# Shaping a minibinder against a DUF1398 domain-containing protein

The surface this binder covers is made of helical stretches and the short loop between them, with polar, nonpolar and acidic side chains lying close together. It belongs to our target, a DUF1398 domain-containing protein from Alphaproteobacteria, and the sequence shown may be one domain of that protein.

Target sequence: MNEDFRLTAQNCMQAAHSGALSFPEIVGTLMQAGFEGYTVDFRCGEVTYYHSSGAIARFADALGEGKVAENFGVEEIRAAIAEAQALLPGYTYAGFCQKVRSAGCAAYHVSIVGRRAVYFGKTGECHVEYFPQQG

The binder is a helical minibinder of 92 residues that meets this surface with its third and fourth helices.

Starting design: SPLEALRRGTEEAKDLKTLIAVLKAAGRVQARYANAGLSFAESLNKVLVKIRLKYNTIVNYGGGTEAEKAEFEALFKRIKAETMEDIRRASQ

Here is the predicted structure of the unmutated complex.
Amino acid sequence: MNEDFRLTAQNCMQAAHSGALSFPEIVGTLMQAGFEGYTVDFRCGEVTYYHSSGAIARFADALGEGKVAENFGVEEIRAAIAEAQALLPGYTYAGFCQKVRSAGCAAYHVSIVGRRAVYFGKTGECHVEYFPQQG
Amino acid sequence: SPLEALRRGTEEAKDLKTLIAVLKAAGRVQARYANAGLSFAESLNKVLVKIRLKYNTIVNYGGGTEAEKAEFEALFKRIKAETMEDIRRASQ
Repeated sequence: MNEDFRLTAQNCMQAAHSGALSFPEIVGTLMQAGFEGYTVDFRCGEVTYYHSSGAIARFADALGEGKVAENFGVEEIRAAIAEAQALLPGYTYAGFCQKVRSAGCAAYHVSIVGRRAVYFGKTGECHVEYFPQQG
Repeated sequence: SPLEALRRGTEEAKDLKTLIAVLKAAGRVQARYANAGLSFAESLNKVLVKIRLKYNTIVNYGGGTEAEKAEFEALFKRIKAETMEDIRRASQ
């Protein structure tokens, strides 16, 4: 595992947190660097990035940490995703995390290989959001 | 080409002052080529992504004064928004 892998993941995480880069731009960067995906865990406040080489980069993610609702609200999760994808004025990654936690999302996994994000609740319920079909 | 010059400048930047100069040049390219079409606007946006990632690297290694960081953030936000507007317009 080289330092460039971990540095790339850290830079992408920071760009997502600051709102400097959009979700498609983050995914595109990670894909070009050989990443398979990443997982955000809201209960432990961590983000884990998985590289196709088998290398793993893990970071503390204070923006993700917070109380997770007991019930899994698919419609609220979909609404948060739509807001993020449309890049509506006032959108922040911290706000997105707060909305999905409040809707019962305990963690989500972005699969670059599978071109989808999977949102998981404490109940074992999940919601799969496929990447948009864009050019 | 203007895009290749920006890419090279981004790769070569060793401090935040230099990267700000590259970002300012990217703003001039955006303004001059605002109506050049979707392919150009998307390519410029990819350069902006590289500029942002370079910024994060420089700052993570302790580079940049608070004033330089503030200048970069304001400039990046503006030029990024204008480039995304170019993409949106060219997509219609």

Every structure here is computed, and every effect on binding is a prediction drawn from a model's assessment of the interface, with nothing measured.

## Trial 1: Asn56Leu

What happens if Asn56, in the binder's third helix, becomes a nonpolar leucine of similar size?

Result: Asn56Leu is predicted to weaken binding. The asparagine rests against target Asn11 and hydrogen bonds to its backbone. A leucine side chain cannot make that bond, which may matter, but the variant cannot be placed reliably on the target, so its contacts are unknown. The starting design remains the current lead.

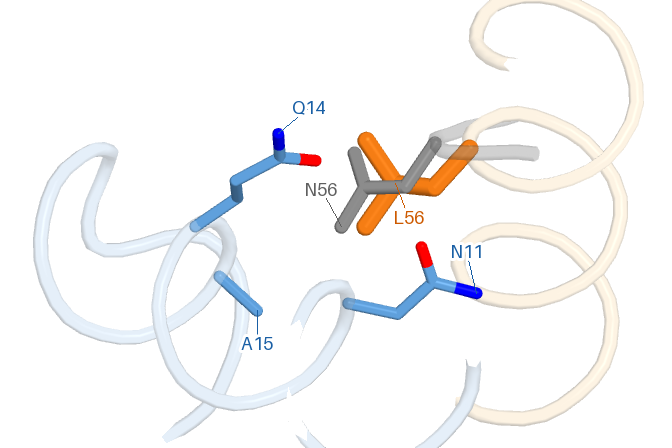
Asn56Leu near target Asn11, Gln14 and Ala15, with the old side chain in gray, the new one in orange and target residues in blue. Here and below, any dashes link polar atoms that lie close in one sampled model; the discussion ignores those that don't recur across predictions.

## Trial 2: Arg52Tyr

How does an aromatic ring compare with a long, charged side chain one turn earlier in the helix?

Result: The calculation favors Arg52Tyr. Arginine lies against Ala20 and Leu21 in the target's loop. Tyrosine keeps those contacts, reaches target Ala15 and hydrogen bonds to target Ser18. A ring with a polar tip plausibly suits this nonpolar patch with a serine at its edge. The variant becomes the current lead.

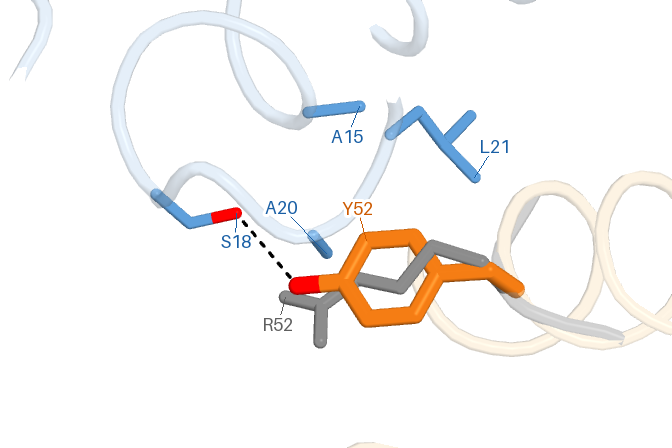
Arg52Tyr beside target Ala15, Ser18, Ala20 and Leu21.

## Trial 3: Val49Ala

What follows from trimming Val49, also in the third helix, to alanine?

Result: Val49Ala is expected to hurt. Valine sits against target Leu21 and Glu25, whereas alanine only grazes Leu21. Binder Tyr52 loses its contact with Leu21 too, suggesting that valine's bulk supports the packing around it. Val49 stays.

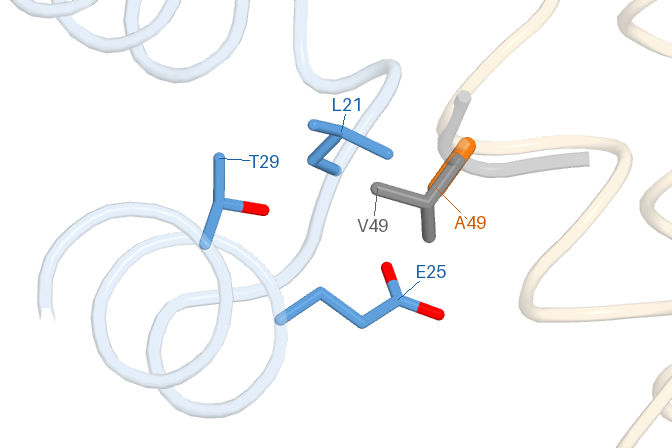
Val49Ala with target Leu21, Glu25 and Thr29.

## Trial 4: Tyr52Phe

What if binder position 52 keeps its ring and gives up its hydroxyl?

Result: Tyr52Phe is expected to reduce affinity. Phenylalanine still meets target Ala15 and Ala20, but loses the hydrogen bond to Ser18 and the contact with Leu21. Elsewhere, binder Leu53 parts from target Leu21, and binder Asn60 no longer bonds to target Asn11. With losses this widespread, we cannot assign the cost to the Ser18 bond alone. The current lead keeps tyrosine.

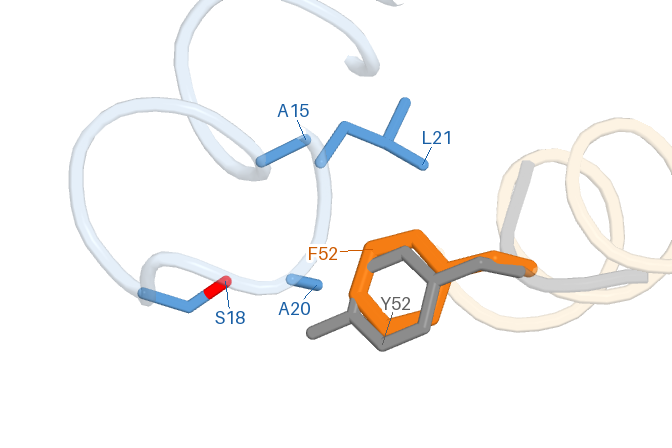
Tyr52Phe with target Ala15, Ser18, Ala20 and Leu21.

## Trial 5: Ser43Ala + Tyr61Lys

How does the design respond to an alanine and a lysine toward opposite ends of the third helix?

Result: Ser43Ala + Tyr61Lys is predicted to strengthen binding. Position 43 makes no lasting target contact with either side chain, and position 61 only brushes target Leu7 before and after. The contacts do not explain the gain, and neither change can be credited alone. Both enter the current lead.

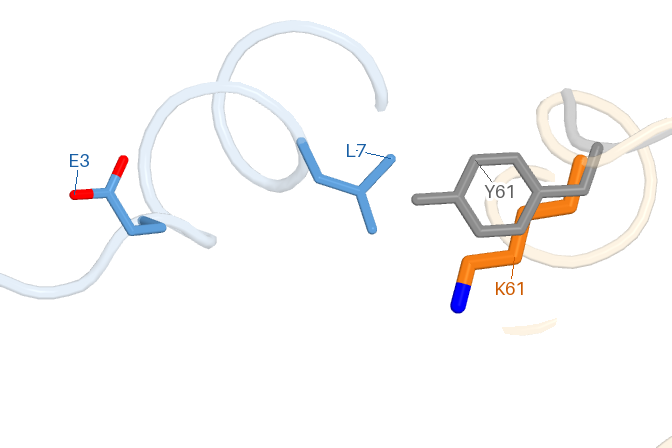
Tyr61Lys near target Glu3 and Leu7.

## Trial 6: Asn56Leu

What does leucine at position 56 do now that the binder carries Tyr52, Ala43 and Lys61?

Result: This time Asn56Leu is predicted to stabilize the complex greatly. Leucine stays against target Asn11 while giving up the hydrogen bond to its backbone, and binder Leu53 loses contact with Asn11 as well. Those contacts alone do not explain the gain.

Leucine favors helices more than asparagine does and is easier to remove from water, advantages that may pay off only once the earlier changes are present. The contrast with trial 1 shows that a change's effect depends on the sequence around it. Leu56 joins the current lead.

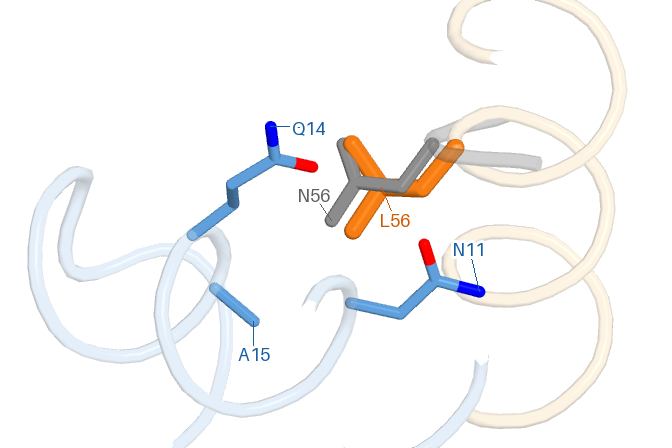
Asn56Leu with target Asn11, Gln14 and Ala15.

## Trial 7: Asn60Phe + Lys80Gln

What comes of adding a ring to the third helix while removing a positive charge from the fourth?

Result: Asn60Phe + Lys80Gln is strongly disfavored by the calculation. In the current lead, Asn60 hydrogen bonds to target Asn11 and Gln14, and Lys80 forms a salt bridge with target Glu25. Phenylalanine cannot supply those bonds, and glutamine lacks the charge. Either loss could matter, but the variant's placement is too uncertain to read. Neither change is kept.

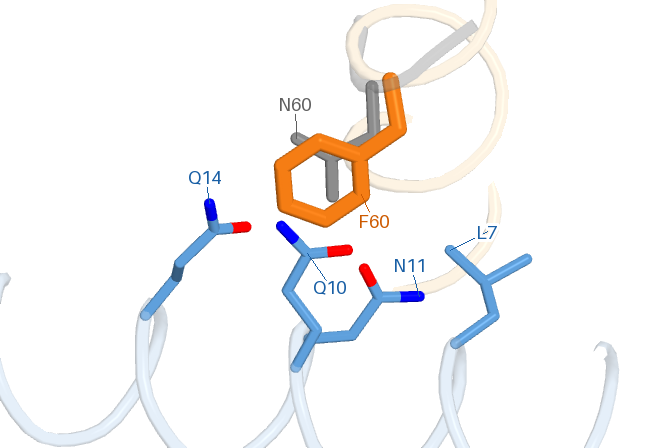
Asn60Phe, with the variant laid onto the earlier design's pose, near target Leu7, Gln10, Asn11 and Gln14.

## Trial 8: Leu56Phe

How does a larger nonpolar side chain fare at binder position 56?

Result: Leu56Phe is predicted to weaken binding. Phenylalanine keeps leucine's contact with target Asn11 and extends to Gln14 and Ala15. Binder Leu53 also gains packing and a backbone hydrogen bond with Asn11. The added contacts do not account for the outcome, though a rigid ring may fit this partly polar surface less comfortably. Leucine stays.

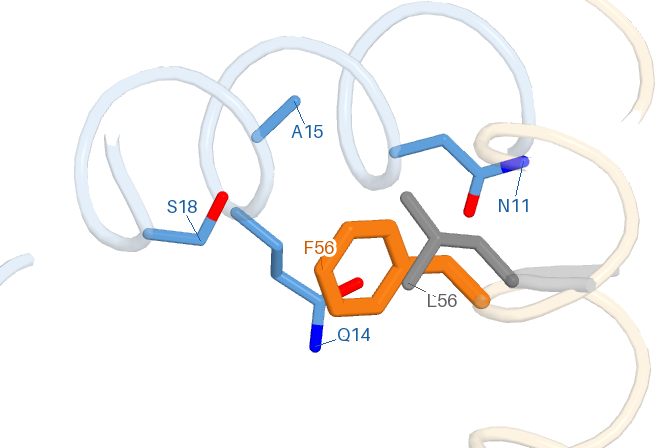
Leu56Phe beside target Asn11, Gln14, Ala15 and Ser18.

## Trial 9: Asp86Glu

What is the effect of lengthening an acidic side chain in the binder's fourth helix?

Result: Asp86Glu leaves predicted binding about the same. Neither residue holds a contact with the target, and the charge is preserved. Binder Leu53 gains a backbone hydrogen bond to target Asn11, and binder Leu56 reaches target Gln14, without evident benefit. The current lead retains Asp86.

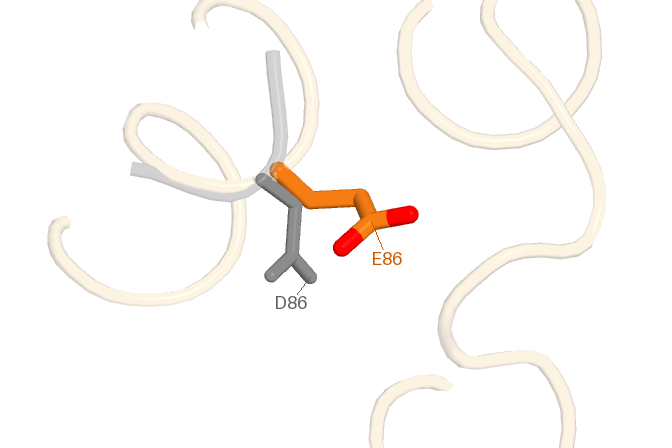
Asp86Glu, with no target residue close enough to be drawn.

## Trial 10: Tyr52Trp + Thr57Phe

Suppose positions 52 and 57 in the third helix both grow: what should we expect?

Result: Tyr52Trp + Thr57Phe is expected to reduce affinity sharply. Tryptophan keeps target Ala20 and Leu21 but loses Ala15 and the hydrogen bond to Ser18. Phenylalanine at 57 touches target Leu7, as threonine does, but cannot reproduce threonine's hydrogen bond to target Asn11. Both changes trade a hydroxyl for bulk, a plausible cost that we cannot divide between them. Both are dropped.

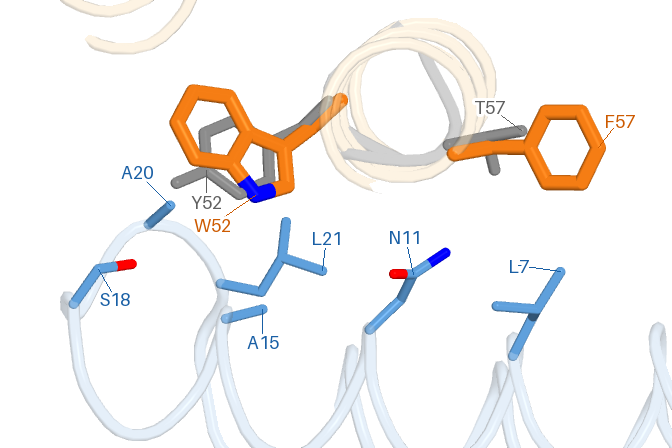
Tyr52Trp + Thr57Phe with target Leu7, Asn11, Ala15, Ser18, Ala20 and Leu21.

## Trial 11: Leu56Gln + Thr57Val

What if neighboring binder positions trade character, with 56 turning polar and 57 nonpolar?

Result: Leu56Gln + Thr57Val is predicted to destabilize the complex substantially. Glutamine stays against target Asn11 and restores the hydrogen bond to its backbone. Valine, although shaped like threonine, holds neither the contact with target Leu7 nor the bond to Asn11.

The losses spread, as binder Tyr52 leaves target Ala15, binder Leu53 leaves target Leu21, and binder Asn60 loses its bond to target Gln14. The regained bond apparently cannot offset this, and either change could be responsible. The current lead stands.

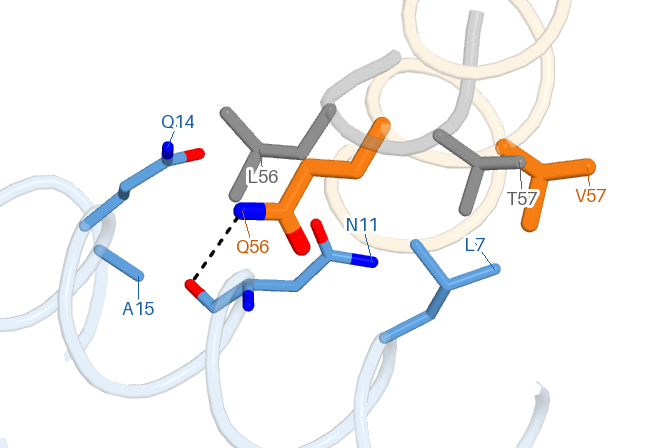
Leu56Gln + Thr57Val with target Leu7, Asn11, Gln14 and Ala15.

## Trial 12: Tyr52Phe

How does phenylalanine at binder position 52 fare with Ala43, Leu56 and Lys61 in place?

Result: The calculation now finds Tyr52Phe roughly neutral. The hydrogen bond to target Ser18 disappears, but the ring keeps Ala15, Ala20 and Leu21, and binder Leu56 gains contact with target Gln14. Read alongside trial 4, this suggests that the hydroxyl is dispensable when the surrounding contacts hold. The current lead keeps Tyr52.

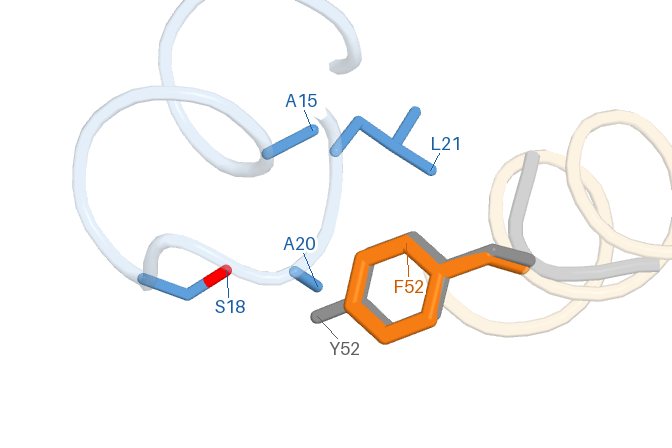
Tyr52Phe beside target Ala15, Ser18, Ala20 and Leu21.

## Trial 13: Lys80Leu

What happens when Lys80 in the fourth helix becomes nonpolar?

Result: Lys80Leu is expected to hurt considerably. The salt bridge with target Glu25 is gone, and leucine makes only glancing contact with Ala20 and Glu25. The binder also shifts on the target, and its Asn60 loses the hydrogen bond to target Asn11. The charge pair therefore seems to help position the wider interface. Lysine is retained.

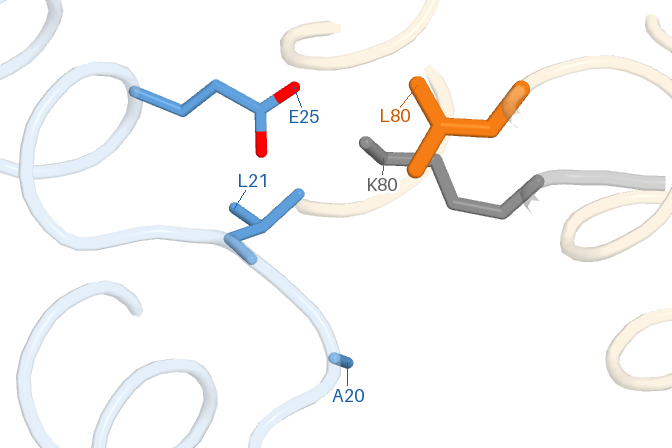
Lys80Leu near target Ala20, Leu21 and Glu25.

## Trial 14: Val49Asp

How does binder position 49 take an acidic side chain close to valine in size?

Result: Val49Asp is predicted to weaken binding severely. Aspartate still lies against target Leu21 and Glu25, but it brings a negative charge close to that glutamate. Repulsion, along with the cost of holding a charge against leucine, probably outweighs the new contact between binder Leu56 and target Gln14. Together with Val49Ala, this suggests a need for both bulk and nonpolar character. Valine stays.

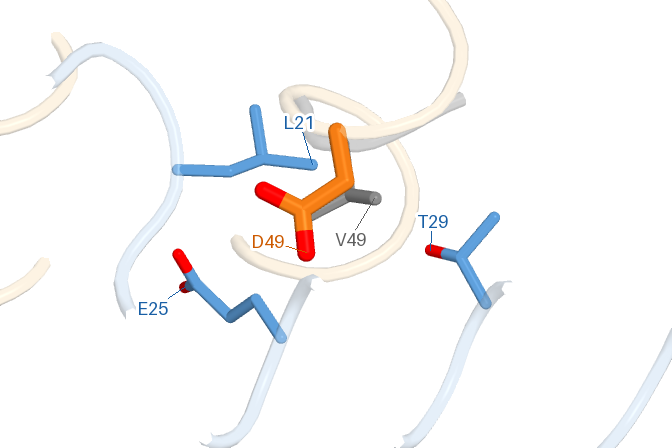
Val49Asp with target Leu21, Glu25 and Thr29.

## Trial 15: Lys80Glu

What does reversing the charge at binder position 80 do?

Result: The calculation heavily disfavors Lys80Glu. Where lysine pairs with target Glu25, glutamate sets one negative charge beside another. Since leucine is also costly here, the lost attraction probably matters in addition to the new repulsion. Lys80 remains in the current lead.

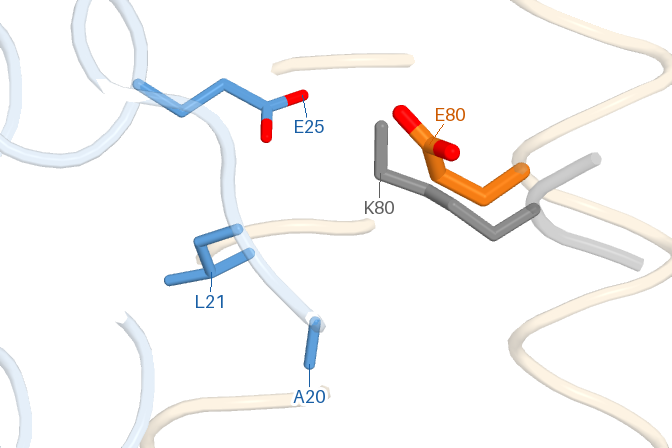
Lys80Glu near target Ala20, Leu21 and Glu25.

## Trial 16: Lys61Phe + Lys80Glu

And if the same reversal comes with an aromatic ring at position 61 in the third helix?

Result: Lys61Phe + Lys80Glu is expected to reduce affinity greatly. In the current lead, Lys61 just skims target Leu7, while Lys80 pairs with target Glu25. No dependable bound arrangement emerges for the variant. Lys80Glu is very costly alone, so this trial says little about Lys61Phe. Neither change is adopted.

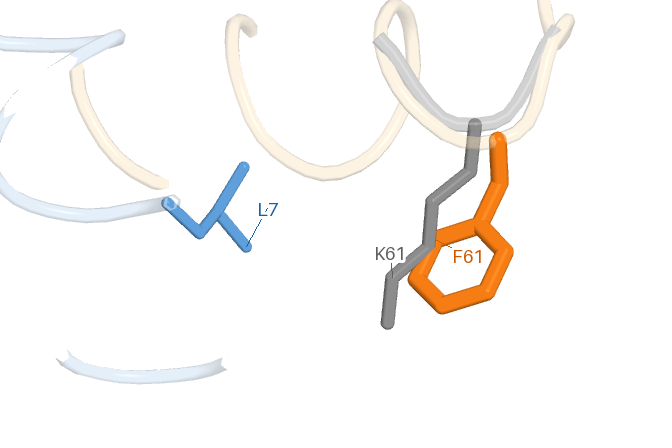
Lys61Phe near target Leu7, with the variant laid onto the earlier design's pose.

## Trial 17: Glu4Lys

What about a charge reversal in the binder's first helix?

Result: Glu4Lys makes little difference to predicted affinity. Neither side chain engages the target in a sustained way, which probably explains why a reversal is tolerated here when it is so costly at position 80. The change is not carried forward.

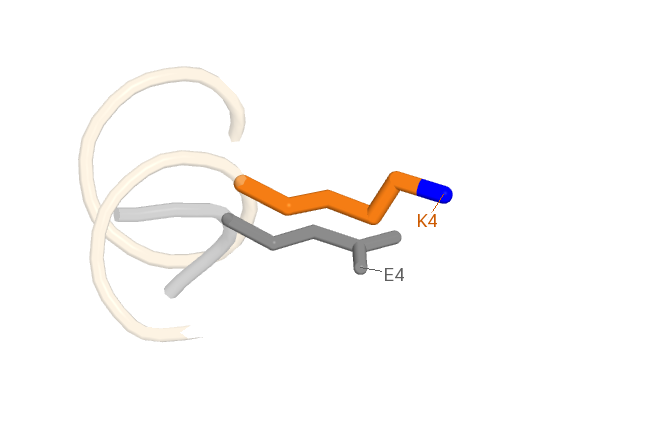
Glu4Lys, with no target residue near enough to be drawn.

## The final design: Ser43Ala + Arg52Tyr + Asn56Leu + Tyr61Lys

The best design overall is the one from trial 6. It is predicted to bind far better than the starting design, and its interface is modelled with confidence.

Final sequence: SPLEALRRGTEEAKDLKTLIAVLKAAGRVQARYANAGLSFAEALNKVLVKIYLKYLTIVNKGGGTEAEKAEFEALFKRIKAETMEDIRRASQ

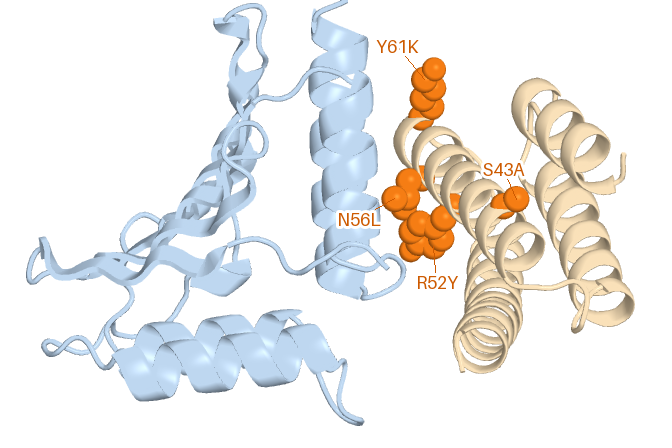
The whole final complex, with the target in pale blue, the binder in pale orange and the side chains that differ from the start as orange spheres.

## What does this target want from a binder?

Around target Glu25, the predictions favor a positive partner. Binder Lys80 supplies the salt bridge, and every variant that replaces it is strongly disfavored. Binder Asn45 also hydrogen bonds to Glu25, though no trial tests it.

Around the target's loop, they favor nonpolar packing. Binder position 49 is best served by valine among the residues tried, and position 52 by a ring spanning target Ala15, Ala20 and Leu21. Tyrosine adds a bond to Ser18, although phenylalanine does about as well in the final background. Binder Leu53, against target Leu21 and Thr29, and binder Phe76, against target Ala20, complete this patch but are untested.

Around target Asn11, they favor a mixture: leucine at binder position 56, once the earlier changes are present, beside the small hydrogen-bonding residues Thr57 and Asn60. The evidence for those polar residues comes from their contacts and from paired changes, so it is less direct. Ala43 and Lys61 are favored as a pair, for reasons the contacts do not reveal.

The predictions argue against acidic residues at binder positions 49 and 80, against shrinking Val49 or removing the charge of Lys80, and against enlarging Leu56 to phenylalanine, even though the ring touches more of the target.